The starting design was a 94-residue minibinder that sat against a GFA family protein from Pseudomonadota, using helices 3 and 4 and the loop between them.

Target sequence: MALLESTGVASMSEILEGRCLCGAVAFEVQGPVERVSHCHCSMCRKGHGAAFATYGTVRAAQHRFTRGDAHIGRYTSSPTVERCFCTRCGSPLLWHEPSSGWLAFPLGALETAWQPAQHMHIFVDSKAPWFEITDHWPQYARSTGAHE

Starting binder: GEEQEEEEAKELFKELGLDYEMESKKKVLEALRKLIARFRSLRLTKKERKMLRIREDYLRRLENEPNFDDYHLEMAQRAARALAKMINRAERSQ

Folding the sequences together gives this model.
């Protein structure tokens, strides 16, 4: 950890901080972010109350909660996937598959100003019927490897 | 390692007459039912009994899902393959 931060590799731009709506739970992600996806699956739509959820995907070791352990709710959405949320305000905060080592955090929770260079849409066959994708980013019917 | 565990999981699927690709709701539910039954038949530790209960609850949720989509299919495929690996590990401990 410290050696990467001291080597002059893009470490200054690679620390991302986020929090839930009420601020009781906070987290930190060390870059690089493997990919950014707009997930249109039905669980993401229900879990976020939105047309899709926008996630940055990293290795689990790149993420830590920095505040609010007592307020982290956990839901086992499948035997291999845990979704975390703030028990005070309900903000969705994490998608985690321990067996694969992959973790995804919602970009909407970031406090740090950060612009991904590339996005993608995944699970587009599950897209909400009242929403239209109007950007030119790649669209995939399924995951693209972040969850493989 | 991981490659070997994947091969052993495929062999368990073959032993149980299951399609490892599980490219439909029907196939993935069949796989989960048979794998859960196989896991239930073993002499399980306390930790493994909890893992079994999670899979039983999950199968019930999938069977009652009114909007089964590709994400449900992909996660169920991952769960089934992971369960096959758990079964193989548990059988080695019998």
């Amino acid at each position: 950890m410290a050696l990467l931060e001291s080597t002059g590799v893009a470490s200054m731009s690679e620390i991302l901080e986020g929090r839930c709506l009420c601020g009781a739970v906070a987290f930190e992600v060390q870059g690089p972010v493997e990919r950014v996806s707009h997930c249109h699956c039905s669980m993401c739509r229900k879990g976020h109350g939105a047309a899709f959820a926008t996630y940055g995907t990293v290795r689990a070791a790149q993420h830590r909660f920095t505040r609010g352990d007592a307020h982290i709710g956990r839901y086992t959405s499948s035997p291999t996937v845990e979704r975390c949320f703030c028990t005070r305000c309900g903000s969705p905060l994490l998608w985690h598959e321990p067996s694969s080592g992959w973790l995804a955090f919602p970009l909407g929770a970031l406090e740090t100003a950060w612009q991904p260079a590339q996005h993608m849409h995944i699970f587009v066959d599950s897209k909400a019927p009242w929403f239209e994708i109007t950007d030119h980013w790649p669209q995939y019917a399924r995951s693209t490897g972040a969850h493989e | 390692g991981e490659e070997q565990e994947e091969e052993e999981a495929k062999e368990l699927f073959k032993e149980l007459g299951l399609d490892y690709e599980m490219e439909s709701k029907k196939k993935v539910l069949e796989a989960l039912r048979k794998l859960i039954a196989r896991f239930r038949s073993l002499r399980l530790t306390k930790k493994e009994r909890k893992m079994l209960r999670i899979r039983e609850d999950y199968l019930r949720r999938l069977e009652n899902e009114p909007n089964f989509d590709d994400y449900h299919l992909e996660m169920a495929q991952r769960a089934a393959r992971a369960l096959a690996k758990m079964i193989n590990r548990a059988e080695r401990s019998q």

On binder helix 3, Ile54, Arg55 and Tyr58 gathered around target Pro79, while Arg61 hydrogen-bonded to the adjoining target strand. The binder's loop reached target Ser42 and Ser126 through Asp69. On helix 4, Tyr71 and Glu74 leaned against target Phe123, and Arg78 formed a salt bridge with target Glu97.

All structures here, and all gains, losses and ties, were computed rather than measured. Each variant was built on the incumbent, the best design up to that point.

## R61N and D69H

Versus the incumbent, R61N with D69H was predicted to bind far worse. Binder Arg61 had hydrogen-bonded to target Tyr75 and the backbone of Thr76 and Ser77, and binder Asp69 to target Ser42 and Ser126. Asparagine may have lacked the reach, or histidine may have suited the serines poorly, but no reliable pose emerged to tell.

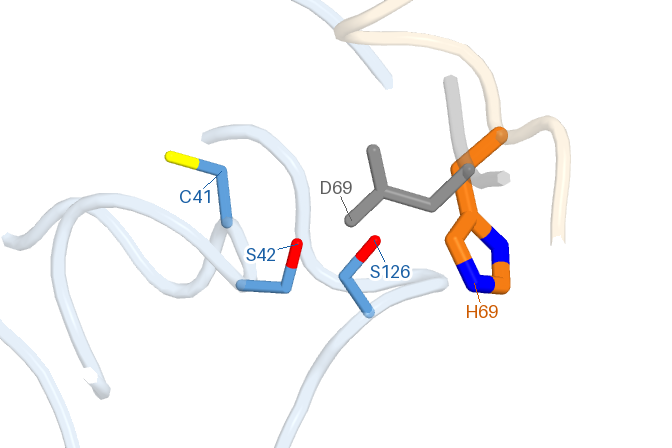
D69H near target Cys41, Ser42 and Ser126, with the old side chain gray, the new one orange and target residues blue. Only one of the repeated predictions is pictured each time, with dashes for its possible hydrogen bonds; the text follows the consensus of the predictions, so the two can differ.

## Y71M and M75A

Predicted binding with Y71M and M75A held, and the incumbent stayed. Binder Met71 kept the tyrosine's packing against target Cys41, Met43 and Phe123 but lost its hydrogen bonds to Arg83 and Trp95. Binder position 75 only grazed the target either way. New packing between binder His72 and target Met43 may have offset the lost bonds.

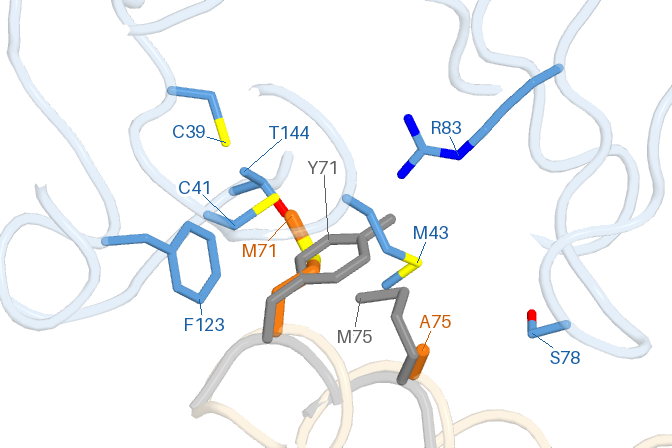
Y71M and M75A with target Cys41, Met43, Ser78, Arg83 and Phe123.

## R61I and M75L

Against the target, the R61I/M75L variant performed far worse than the incumbent in the predictions, and could not be placed confidently. Binder Met75 had merely brushed target Ser78 and Val81, so the likelier cause was Ile61, whose side chain cannot donate arginine's hydrogen bonds.

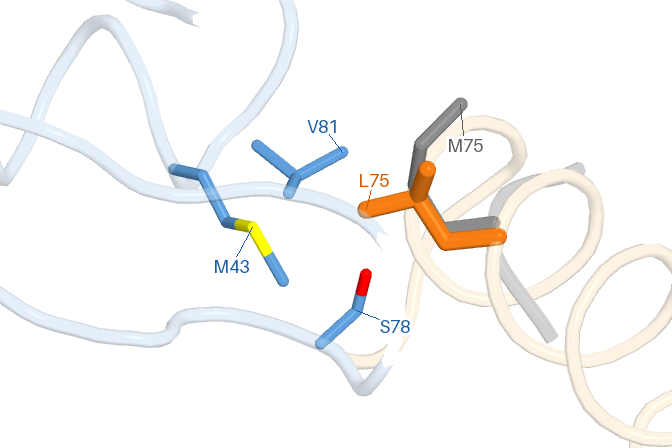
M75L beside target Met43, Ser78 and Val81.

## Y58V and E74Y

As modelled, Y58V with E74Y appeared to compromise binding severely, leaving no dependable pose. Binder Tyr58 had covered target Ser78 and Pro79, while binder Glu74 had packed against target Phe123 and hydrogen-bonded to Ser143. Valine offers less surface and tyrosine is bulkier than glutamate, so either could have spoiled the fit.

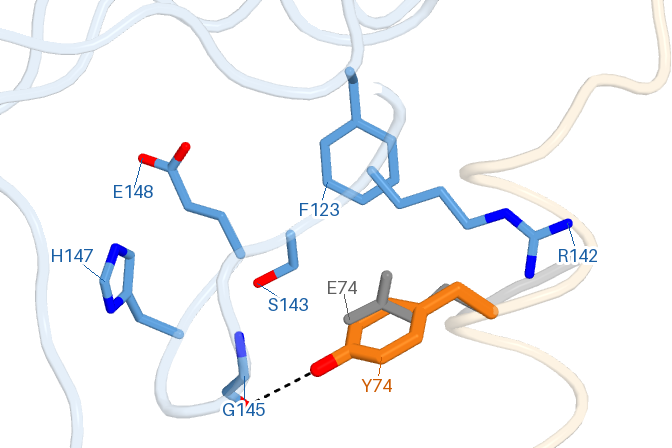
E74Y among target Phe123, Arg142, Ser143 and His147.

## Y58I and Q77R

Consider Y58I with Q77R: it hurt predicted binding badly. Isoleucine removed the binder's flat ring from target Pro79, and arginine added positive charge where binder Gln77 had skimmed target Arg142. Without a trustworthy pose, both lost packing and repulsion remained guesses.

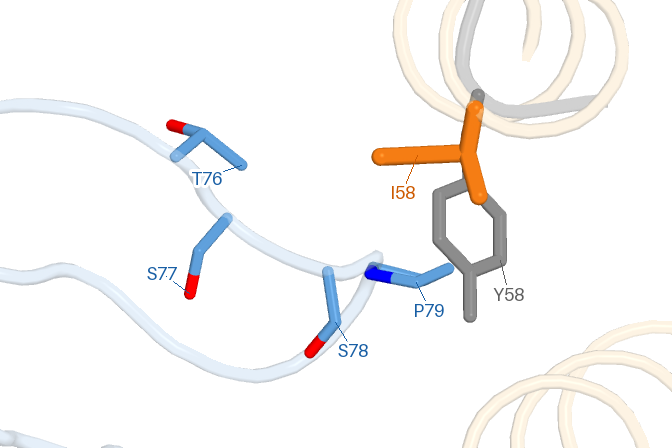
Y58I alongside target Thr76, Ser77, Ser78 and Pro79.

## Y71E and E74D

The Y71E/E74D variant was expected to bind much more weakly than the incumbent, and its placement was uncertain. Binder Glu71 would have brought charge to the largely nonpolar target patch of Cys41, Met43 and Phe123. The binder's shorter Asp74 may also have failed to reach target Ser143.

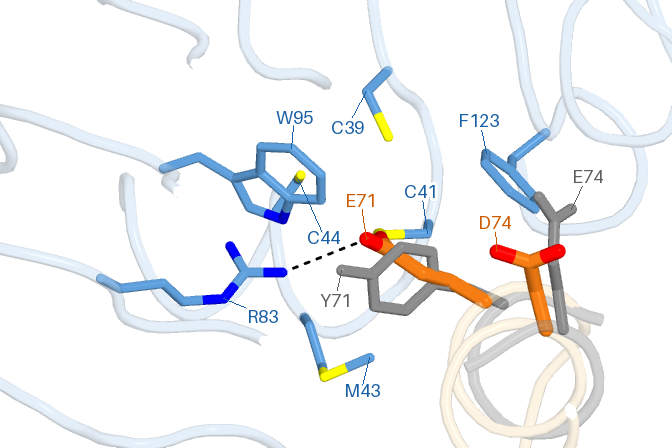
Y71E and E74D with target Cys41, Met43, Arg83, Trp95 and Phe123.

## M75R and A79E

Compared with the incumbent, M75R with A79E was predicted to bind far better, and both mutations were carried forward. Where methionine had made only glancing contact, binder Arg75 packed against target Ser78 and Val81, hydrogen-bonded to Thr80 and formed a salt bridge with Glu97. Binder Arg78 gave up its own bridge to that glutamate.

Binder Ala79 had simply rested on target Pro79. Its replacement also packed against and hydrogen-bonded to target Ser78 and Thr80, including the latter's backbone. Both new side chains plausibly suited this hydroxyl-rich stretch, though their contributions were not separated.

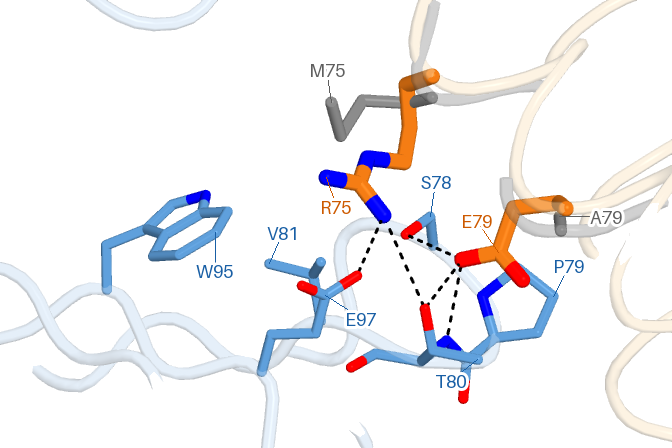
M75R and A79E with target Ser78, Pro79, Thr80, Val81 and Glu97.

## R75K and E79D

Computed binding with R75K and E79D worsened sharply. Binder Lys75 retained target Val81 and the Glu97 salt bridge, and binder Asp79 retained target Pro79, but both lost target Ser78 and Thr80. Since the charges were unchanged, the missing hydrogen bonds and packing probably mattered.

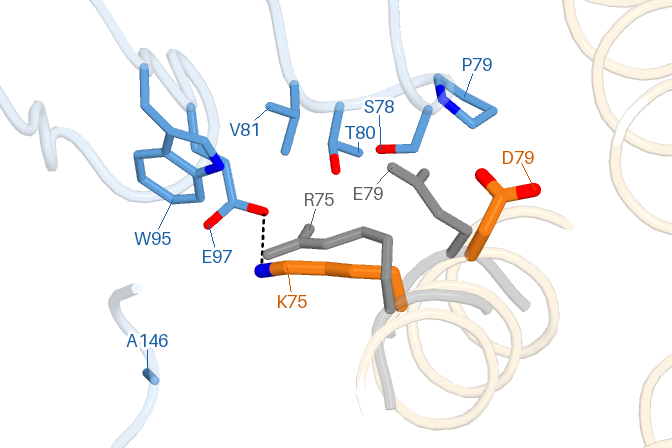
R75K and E79D with target Ser78, Pro79, Thr80, Val81 and Glu97.

## Y58M and R78T

Against the target, the modelled Y58M/R78T variant fared far worse than the incumbent. Binder Met58 still met target Pro79 but no longer Ser78, and binder Arg61 lost its bond to the target Ser77 backbone. Binder position 78 made only marginal contact before and after, suggesting that the tyrosine was the greater loss.

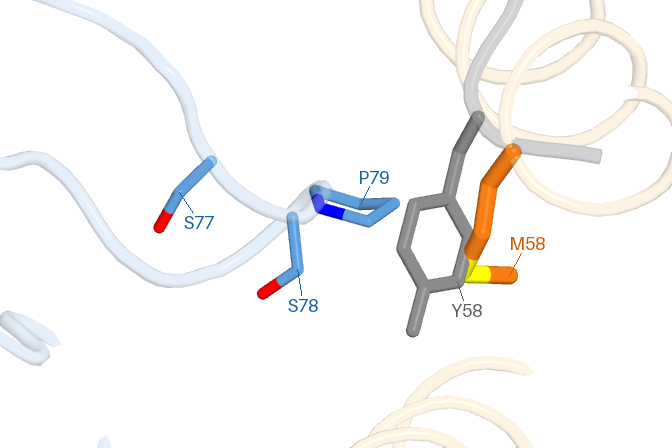
Y58M beside target Ser77, Ser78 and Pro79.

## D69S and E79D

In the calculations, D69S with E79D appeared to weaken binding greatly, and no convincing pose resulted. Serine lacks the carboxylate that binder Asp69 had offered target Ser42 and Ser126. Shortening binder Glu79 might also have disturbed its bonds to target Ser78 and Thr80, but neither effect was isolated.

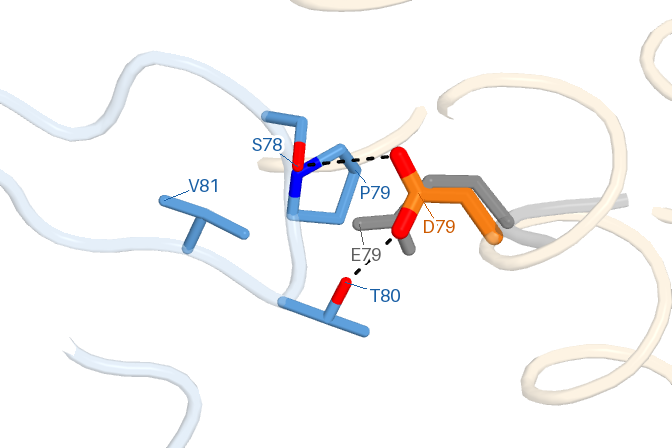
E79D near target Ser78, Pro79, Thr80 and Val81.

## Y71V and E79H

Take Y71V with E79H: it cut predicted binding heavily, leaving the binder's position unresolved. Valine was perhaps too small to cover target Cys41, Met43 and Phe123 as tyrosine had. Histidine may have been unable to reproduce glutamate's hydrogen bonds to target Ser78 and Thr80.

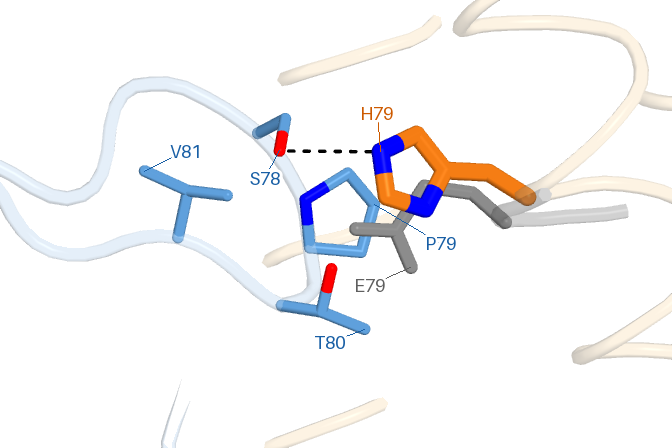
E79H near target Ser78, Pro79, Thr80 and Val81.

## Y58I and E74D

The Y58I/E74D variant was expected to show far weaker binding than the incumbent, and it yielded no reliable pose. Losing the binder's ring over target Pro79, or its reach toward target Ser143, could have been responsible. Both mutations had appeared in earlier losing pairs, but never alone.

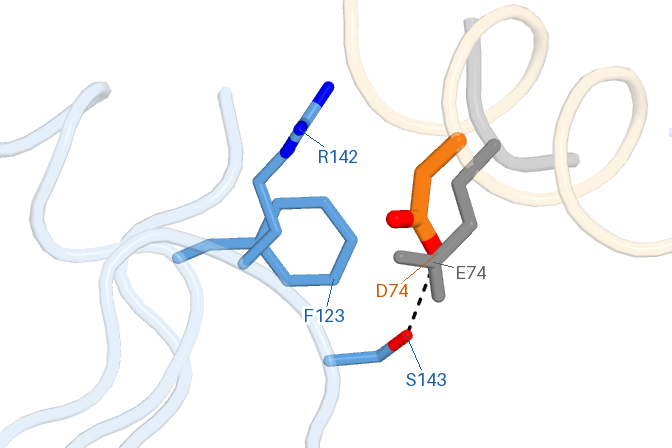
E74D with target Phe123, Arg142 and Ser143.

## R55Y and N67D

Versus the incumbent, R55Y with N67D was predicted to bind better, and both were kept. Binder Asn67 had lightly touched target Ser42 and Lys46. The aspartate packed against target Ser42, made a backbone hydrogen bond to it and formed a salt bridge with target Arg45. Binder Tyr55 lay against target Pro79 as arginine had. The new charge pair offered the more visible explanation, although the ring may also have helped.

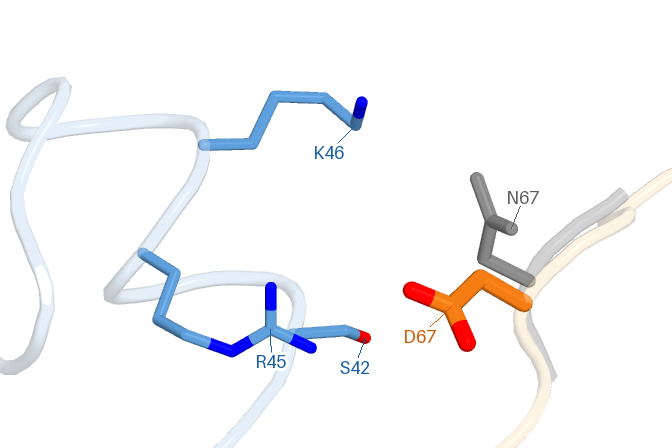
N67D beside target Ser42, Arg45 and Lys46.

## Y71I and R75K

Predicted binding with Y71I and R75K fell steeply. Binder Ile71 preserved the nonpolar packing but lost the hydrogen bonds to target Arg83 and Trp95. Binder Lys75 lost arginine's contacts, including the salt bridge, and just brushed target Trp95. Binder Asp67 also let go of target Ser42 and Arg45, while binder His72 gained packing on target Met43. Because the Y71M variant had tolerated losing the same tyrosine bonds, suspicion fell on the lysine or on isoleucine's branched shape.

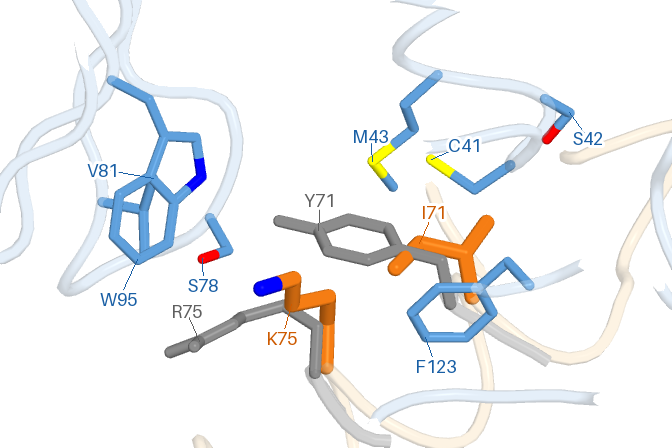
Y71I and R75K with target Cys41, Met43, Val81, Trp95 and Phe123.

## L73V and Q77G

Against the target, the L73V/Q77G variant was predicted to perform on par with the incumbent, and was not adopted. Both original binder residues had only skimmed target Arg142. Valine now packed against it and glycine made no lasting contact, suggesting that these positions were peripheral.

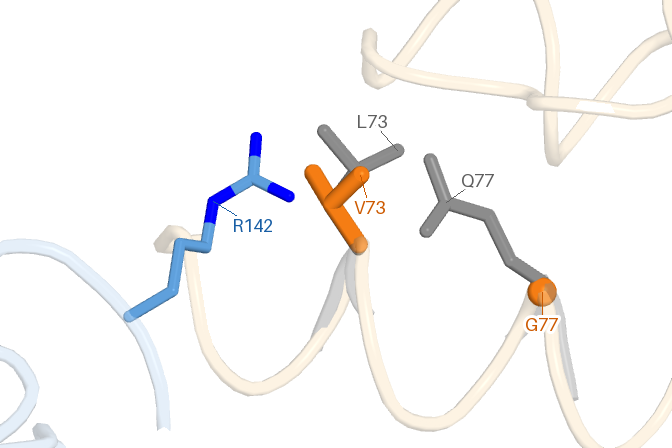
L73V and Q77G beside target Arg142.

## E79D and M86L

As computed, E79D with M86L appeared neutral, so the incumbent stood. Binder Asp79 kept the hydrogen bonds to target Ser78 and Thr80, losing only the Ser78 packing, and binder position 86 had no stable contact either way. Aspartate therefore seemed workable with binder Arg75 and Asp69 in place. Binder Asp67 lost its packing on target Ser42 and its bridge to Arg45; the contacts did not explain why that cost so little.

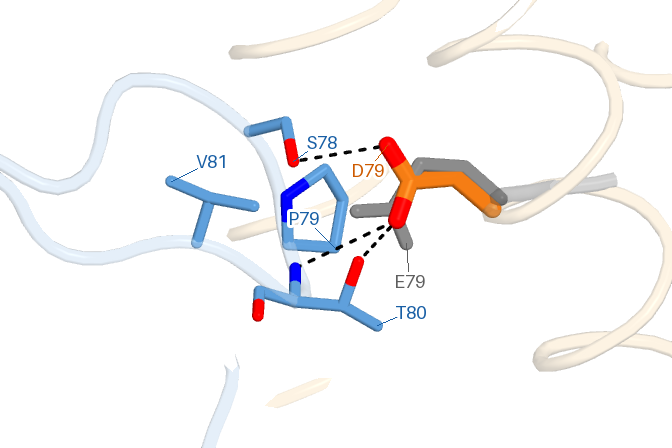
E79D with target Ser78, Pro79, Thr80 and Val81.

## The design and its interface

The best design carried R55Y, N67D, M75R and A79E. It was predicted to bind far better than the start, with a confidently modelled interface.

Final binder: GEEQEEEEAKELFKELGLDYEMESKKKVLEALRKLIARFRSLRLTKKERKMLRIYEDYLRRLENEPDFDDYHLERAQREARALAKMINRAERSQ

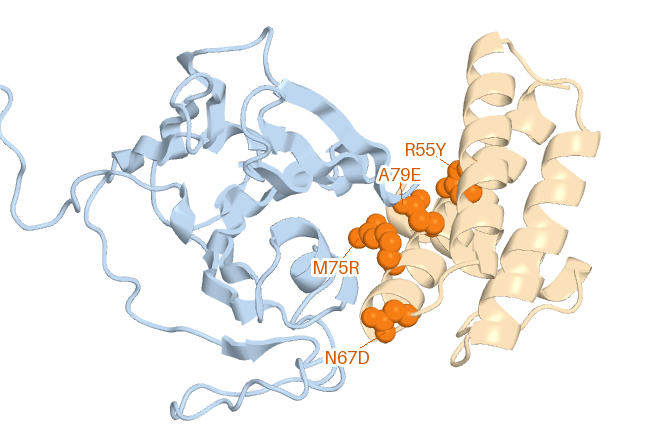
The whole final complex, with the target pale blue, the binder pale orange and the side chains changed from the start as orange spheres.

The predictions favored a binder that surrounded target Ser78, Pro79 and Thr80. On the binder, that meant packing from Ile54, Tyr55 and an aromatic Tyr58, a long hydrogen-bond donor at Arg61, arginine at 75 and an acid at 79. Elsewhere they favored binder Asp67 and Asp69 near target Ser42, tyrosine or possibly methionine at binder 71 for the nonpolar patch, and binder Glu74 reaching target Ser143. Binder Glu23 and Asp70 also paired with target Arg142 in the final model.

Since mutations came in pairs, the warnings were less certain. The predictions disfavored variants with lysine at binder 75, histidine at 79, a charged or beta-branched residue at 71, or any tested replacement of Tyr58, Arg61, Asp69 or Glu74.